# Mutating a minibinder against Spiroplasma thioredoxin

The target was thioredoxin from Spiroplasma: MSNILKVSKNDELDKAIQENKYVVLDFYADWCGPCKALAPVIQDVSKELDDVTFIKIDVDHAEELKNLFKISSIPTLVYFKNGQEVNKTFGFIPKPTLLNNVNNLKSDNK

The starting minibinder was: SEEEDERVVHSYSFQVKNYPIDKRTLRRIRREVRRLRRSGEDPEELEVAELTARIYKEHLDDMKEKLPRKKKEAERRLRRLRRALRRRQ

Backbone model:
């Protein structure tokens, strides 16, 4: 039922990004207060949007992915459409902002 | 362990870098809570917003209280990591 996956390896992530039209990566760590605050926001949005796949990536257990995406702050959200990165945001964002960002993924603009 | 030391240093560096941003962010979250209370349109969204505000406030209070000690601990662990690296070279 959950639109939320947890991924730690590059092959696993690449497969998920290629197989799903709209993907949002959430780079987090258990010690990160703002990440903890973002978790219920993501959960709430995932219930409303069944066509968006959220992928949680624990930077403490996914060093390859942390390095690949050059993650220097958390939480970091990375937005994919049709296998392509189209947006990135840093730090906590509230639900209206997350919904707006995700809805922008679905627009026809270039 | 060296891995634990790296995690502690990383955690500290992240928290210090983001603390001023986090203070501004809590103000934004509280503004959203007030908007949702006033509108009354979505009690479930209000509940989530109130939860996130509480989590964020706890985080900021924890950082404010513990930051000097966390700084000292991170510096000690960083020195250990640097010594270990030099010994292997």
């Amino acid at each position: 039922m959950s639109n939320i996956l947890k991924v730690s390896k590059n092959d696993e992530l690449d497969k998920a990004i290629q197989e799903n039209k709209y993907v949002v990566l959430d780079f987090y760590a258990d010690w990160c207060g703002p990440c903890k605050a973002l978790a219920p926001v993501i959960q709430d949005v995932s219930k409303e949007l069944d066509d968006v796949t959220f992928i949680k990536i624990d930077v403490d257990h996914a060093e390859e992915l942390k390095n690949l995406f050059k993650i220097s702050s958390i939480p970091t959200l990375v937005y994919f459409k049709n296998g392509q990165e189209v947006n990135k945001t840093f730090g906590f964002i509230p639900k209206p902002t997350l919904l707006n960002n995700v809805n922008n993924l679905k627009s026809d603009n270039k | 362990s060296e891995e634990e030391d790296e995690r502690v240093v990383h955690s500290y560096s992240f928290q210090v870098k983001n603390y001023p941003i986090d203070k501004r962010t809590l103000r934004r979250i509280r503004r959203e809570v007030r908007r949702l209370r006033r509108s009354g349109e979505d009690p479930e969204e209000l509940e989530v917003a109130e939860l996130t505000a509480r989590i964020y406030k706890e985080h900021l209070d924890d950082m404010k209280e513990k930051l000097p000690r966390k700084k000292k601990e991170a510096e000690r662990r960083l020195r250990r990591l640097r010594r270990a690296l030099r010994r292997r070279q």

Every structure and binding effect described here was predicted by computation, not measured.

## Valine 48 to proline

Changing the binder's valine 48 to proline gave a candidate predicted to bind more weakly than the starting design, which remained the reference. Val48, in helix 3, had rested against target Pro40 and Asp44; with proline, the binder could not be placed reliably. Proline lacks a backbone amide hydrogen and probably disturbed the helix.

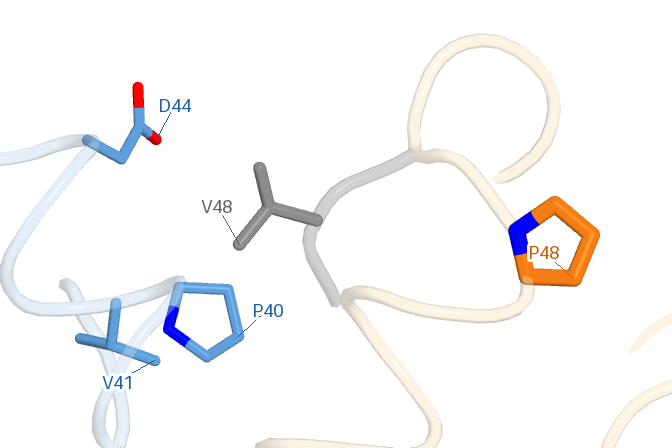
Valine 48 (gray) to proline (orange), overlaid on the earlier pose, with target Pro40, Val41 and Asp44 in blue. These views use one predicted model apiece and draw its polar contacts as dashes; the description keeps to bonds found in a majority of the models.

## Asparagine 18 to glutamine, valine 48 to tyrosine, histidine 59 to serine

This candidate combined asparagine 18 to glutamine, valine 48 to tyrosine and histidine 59 to serine. It was expected to be a far stronger binder and became the reference.

In the binder's loop, Asn18 had only grazed target Ser73, whereas Gln18 lay against Pro34 and hydrogen-bonded to the Gly33 backbone. Tyr48 kept valine's contacts and extended to target Gln43 and Lys47. Ser59, in helix 3, gave up histidine's contact with Pro34 but added a hydrogen bond to the Gly33 backbone. The binder also shifted: helix 1 lost contact with target Trp31 and Asp60, while binder Val16 met Lys66, Ser73 and Ile74. No single mutation could be credited from this comparison.

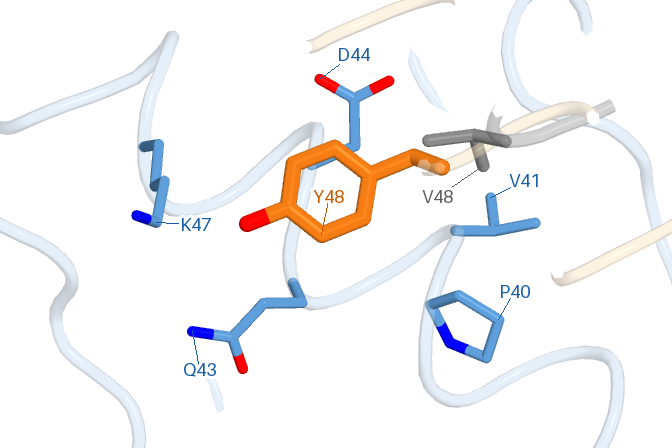
Valine 48 to tyrosine, with target Pro40, Gln43, Asp44 and Lys47.

## Glutamate 45 to lysine

With glutamate 45 changed to lysine, the binder was predicted to bind far more weakly. Glu45, in helix 3, had formed a salt bridge with target Lys95, despite sitting near the target's acidic Asp44. The mutant had no dependable bound arrangement, plausibly because attraction to Lys95 had become repulsion.

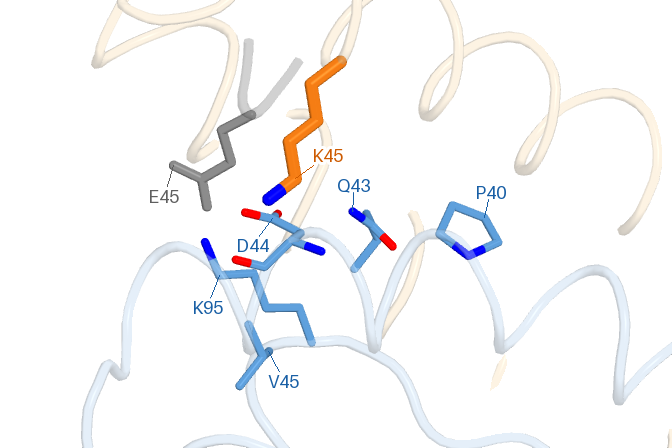
Glutamate 45 to lysine, overlaid on the earlier pose, with target Asp44 and Lys95.

## Tyrosine 19 to glutamate

Mutating tyrosine 19 to glutamate tightened predicted binding, and this candidate became the reference. The loop residue kept its backbone hydrogen bond with target Ile74 and its contacts with Phe90 and Gly91. Glutamate added a hydrogen bond to target Ser73 and packing against Ser73 and Ile74. A flexible hydrogen-bond acceptor apparently suited this partly polar spot better than an aromatic ring.

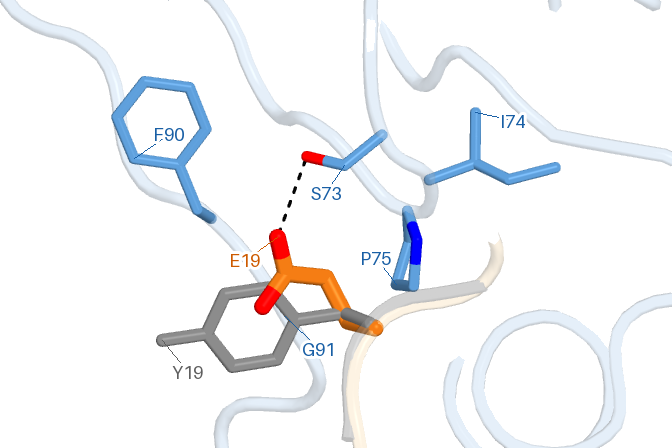
Tyrosine 19 to glutamate, with target Ser73, Ile74, Phe90 and Gly91.

## Tyrosine 48 to valine

Returning tyrosine 48 to valine was expected to make a much weaker binder. Valine still touched target Pro40 and Asp44 but fell short of Gln43 and Lys47, and new packing elsewhere, on target Ala37 and Pro96, did not compensate. Made alone, this reversal suggested that tyrosine's reach along the target helix mattered.

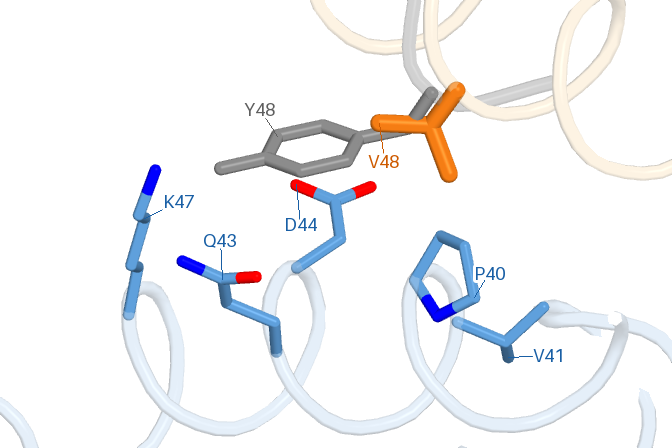
Tyrosine 48 to valine, with target Pro40, Gln43, Asp44 and Lys47.

## Glutamate 44 to alanine

The candidate carrying glutamate 44 to alanine was predicted to bind more weakly. Binder Glu44, in helix 3, had made a salt bridge with target Lys47, while alanine made no lasting contact. Binder Tyr48 picked up a hydrogen bond to that lysine, which seemingly could not replace the charge pair.

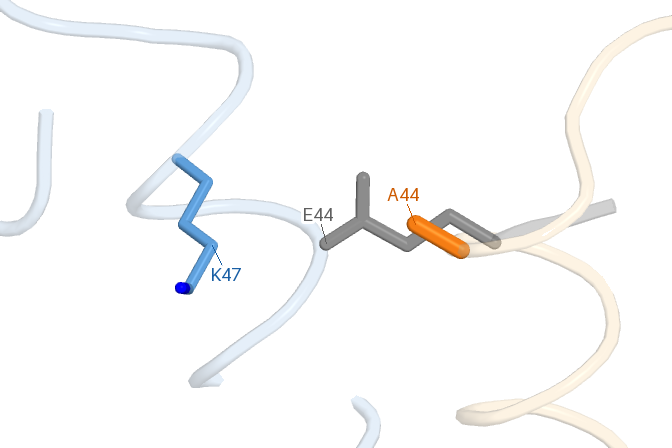
Glutamate 44 to alanine, with target Lys47.

## Histidine 10 to arginine

Changing histidine 10 to arginine left predicted binding about the same, and the reference stood. Neither side chain at this helix 1 position engaged the target consistently, so the added charge presumably had no partner.

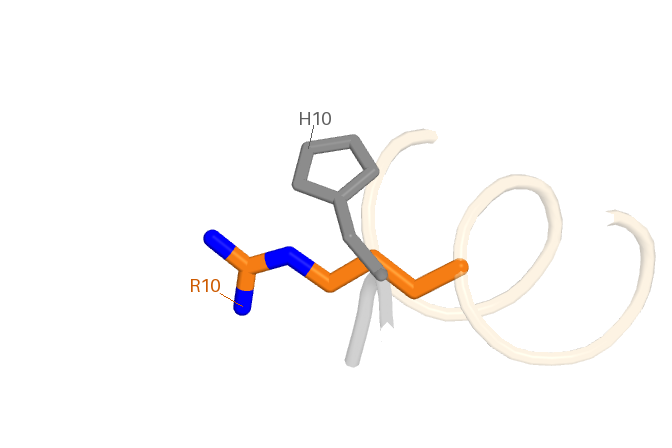
Histidine 10 to arginine, with no target residue near enough to draw.

## Lysine 72 to glutamate

A charge reversal, lysine 72 to glutamate, made no appreciable difference to expected binding and was not kept. Neither residue, far along the binder's helix 3, held a contact with the target, which probably explained the tolerance.

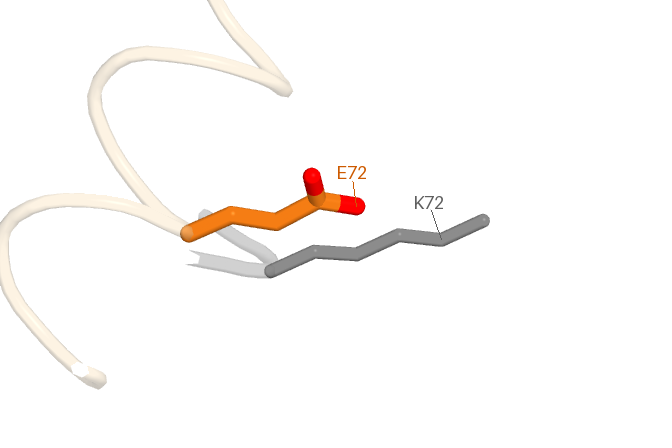
Lysine 72 to glutamate, with no target residue within drawing range.

## Glutamine 18 to arginine, isoleucine 29 to arginine, glutamate 32 to glutamine

Together, glutamine 18 to arginine, isoleucine 29 to arginine and glutamate 32 to glutamine were predicted to weaken binding greatly. No convincing complex emerged. In the reference, Gln18 fitted against target Cys32, Gly33 and Pro34; on binder helix 2, Ile29 touched target Phe92 and Glu32 just brushed Pro96. A long, charged arginine could have spoiled either the loop's fit or the hydrophobic contact, but the effects were not separable.

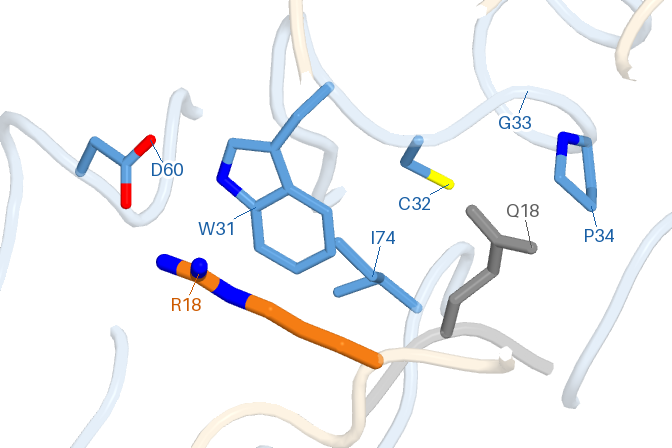
Glutamine 18 to arginine, with target Trp31, Cys32, Gly33 and Pro34.

## Phenylalanine 14 to tyrosine, glutamate 45 to lysine, threonine 52 to valine

The candidate with phenylalanine 14 to tyrosine, glutamate 45 to lysine and threonine 52 to valine was expected to be a far weaker binder. Its position on the target was uncertain. Binder Phe14 had made no persistent contact, Glu45 had paired with target Lys95, and Thr52, in helix 3, had lain against target Val41 and Phe92. The lysine had been very damaging alone and could account for the result, leaving the other mutations unjudged.

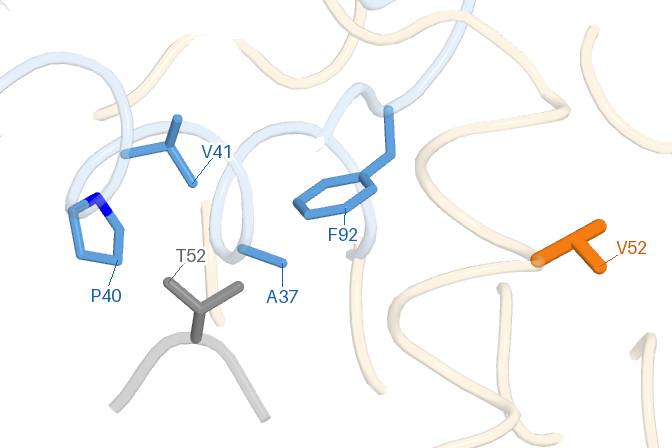
Threonine 52 to valine, overlaid on the earlier pose, with target Ala37, Pro40, Val41 and Phe92.

## Isoleucine 21 to valine

Shortening isoleucine 21 to valine gave a candidate predicted to bind more tightly, and it became the reference. Both versions of this loop residue sat against target Pro34, so the contacts did not explain why losing a methyl group helped.

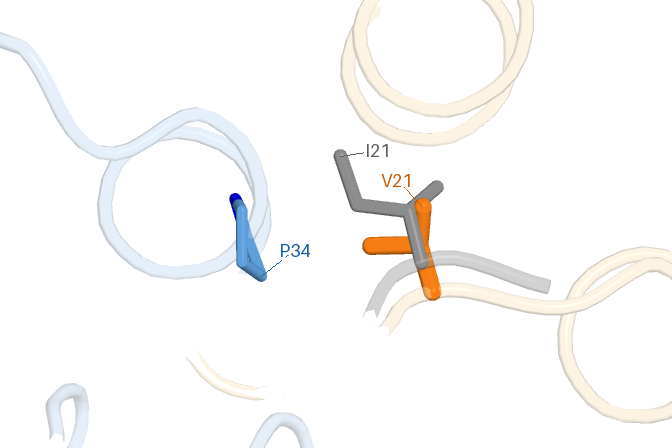
Isoleucine 21 to valine, with target Pro34.

## Histidine 10 to arginine, revisited

On the updated reference, histidine 10 to arginine again left expected binding essentially unchanged and was not adopted. Position 10 still had no regular partner. A hydrogen bond from binder Arg28 to target Thr97 disappeared without evident cost.

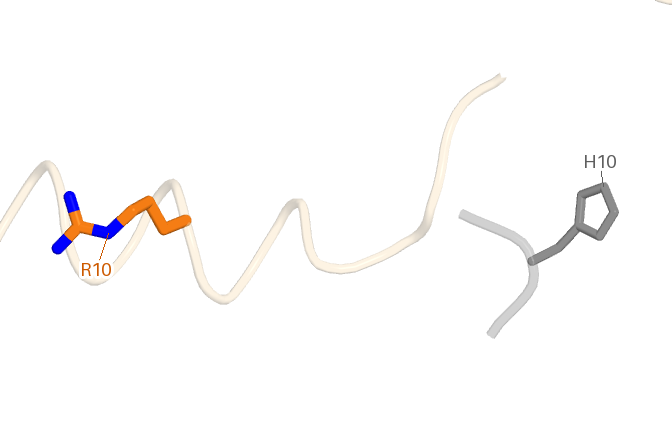
Histidine 10 to arginine, with the earlier binder overlaid on the new pose and no target residue close enough to show.

## Histidine 10 to arginine, threonine 25 to isoleucine, tyrosine 48 to valine

Combining histidine 10 to arginine, threonine 25 to isoleucine and tyrosine 48 to valine sharply weakened predicted binding. Arg10 stayed off the interface, and Ile25, in helix 2, touched target Phe92 as threonine had. Val48 lost target Gln43 and Lys47, including the hydrogen bond tyrosine made to Lys47 in this reference. Binder Glu44 also lost its salt bridge, and Thr52 its contact with target Val41. Valine was the likeliest cause, given its earlier effect alone.

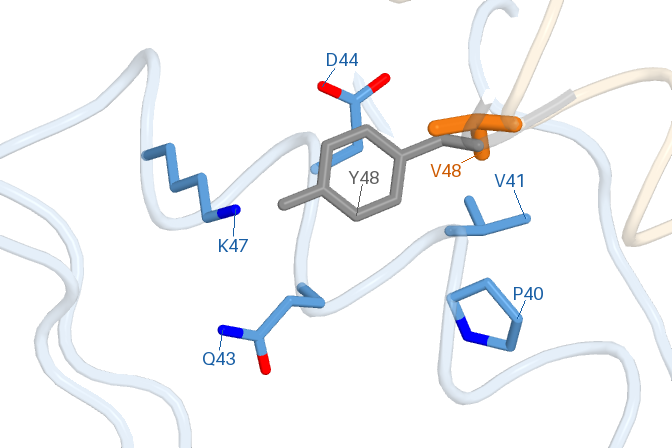
Tyrosine 48 to valine within the triple mutant, with target Pro40, Gln43, Asp44 and Lys47.

## Glutamine 15 to tyrosine, glutamine 18 to glutamate, tyrosine 48 to tryptophan

With glutamine 15 to tyrosine, glutamine 18 to glutamate and tyrosine 48 to tryptophan, the candidate was predicted to bind much more weakly. Loop position 15 still only skimmed target Ser72, and Glu18 retained glutamine's contacts. Trp48 covered the same residues as tyrosine but lacked the hydrogen bond to target Lys47, and binder Glu45 came near the target's like-charged Glu48. The bulkier ring or the new charge at position 18 might have been responsible; neither was isolated.

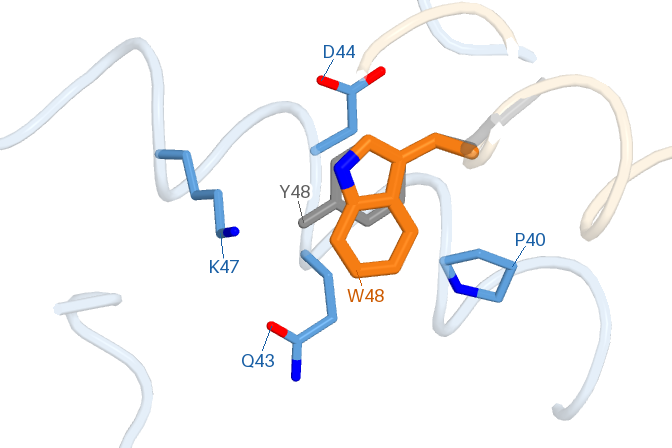
Tyrosine 48 to tryptophan, with target Pro40, Gln43, Asp44 and Lys47.

## Tyrosine 48 to valine, revisited

Tyrosine 48 to valine, alone on this reference, was once more expected to give a far weaker binder. Packing against target Gln43 and Lys47 vanished, as did the hydrogen bond to Lys47 and that lysine's salt bridge with binder Glu44. The earlier reversal had been very costly without any such hydrogen bond to lose, so the ring's packing probably mattered in itself.

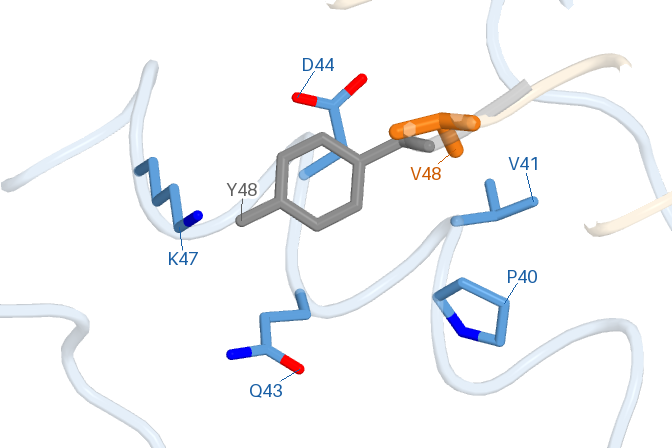
Tyrosine 48 to valine, with target Pro40, Val41, Gln43, Asp44 and Lys47.

## Lysine 17 to isoleucine

When lysine 17 was mutated to isoleucine, predicted binding became far weaker. This binder loop residue kept its backbone hydrogen bonds with target Ser72 and Ile74 and even gained contact with Ser73, so the contacts offered no explanation.

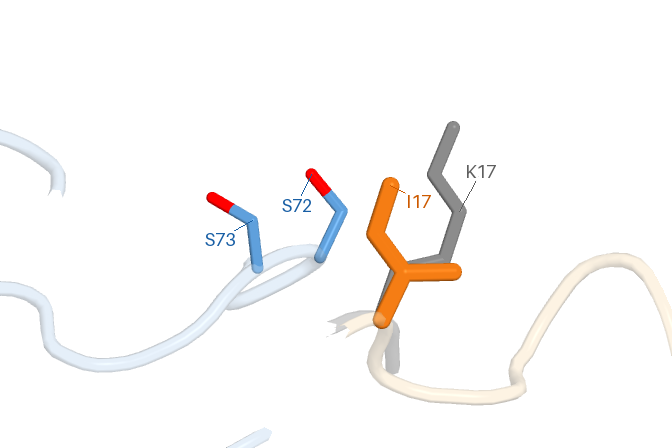
Lysine 17 to isoleucine, with target Ser72 and Ser73.

## The final design and what the target favored

The best design was the candidate that introduced Val21, which also carried Gln18, Glu19, Tyr48 and Ser59. It was predicted to bind far more tightly than the starting design, with a confidently modelled interface.

Its sequence was: SEEEDERVVHSYSFQVKQEPVDKRTLRRIRREVRRLRRSGEDPEELEYAELTARIYKESLDDMKEKLPRKKKEAERRLRRLRRALRRRQ

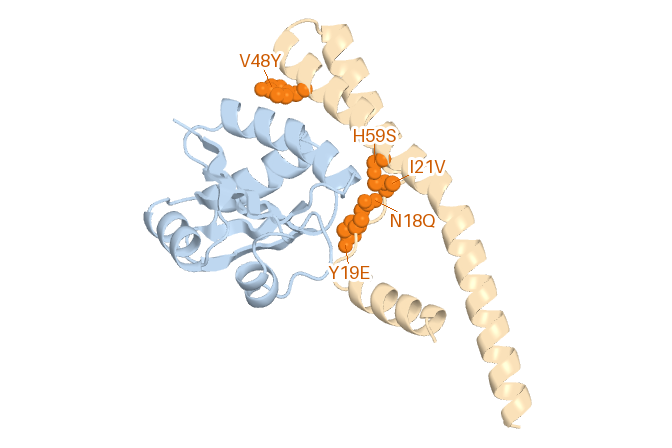
The final complex, with the target pale blue, the binder pale orange and side chains that differ from the start as orange spheres.

The predictions favored a binder loop whose backbone, at Lys17 and Glu19, paired with the target's Ser72 to Ile74 segment. Glutamate at 19 reached target Ser73, glutamine at 18 hydrogen-bonded to Gly33, and a small hydrophobic valine at 21 met Pro34. Binder Thr25, Ile29, Thr52 and Tyr56 gathered around target Phe92, though none was tested alone.

On helix 3, the predictions favored tyrosine at 48, spanning target Pro40 to Lys47, and acidic side chains at 44 and 45 facing target Lys47 and Lys95. They disfavored valine or proline at 48, alanine at 44, lysine at 45 and isoleucine in place of Lys17, and were indifferent to the charge changes tried away from the interface.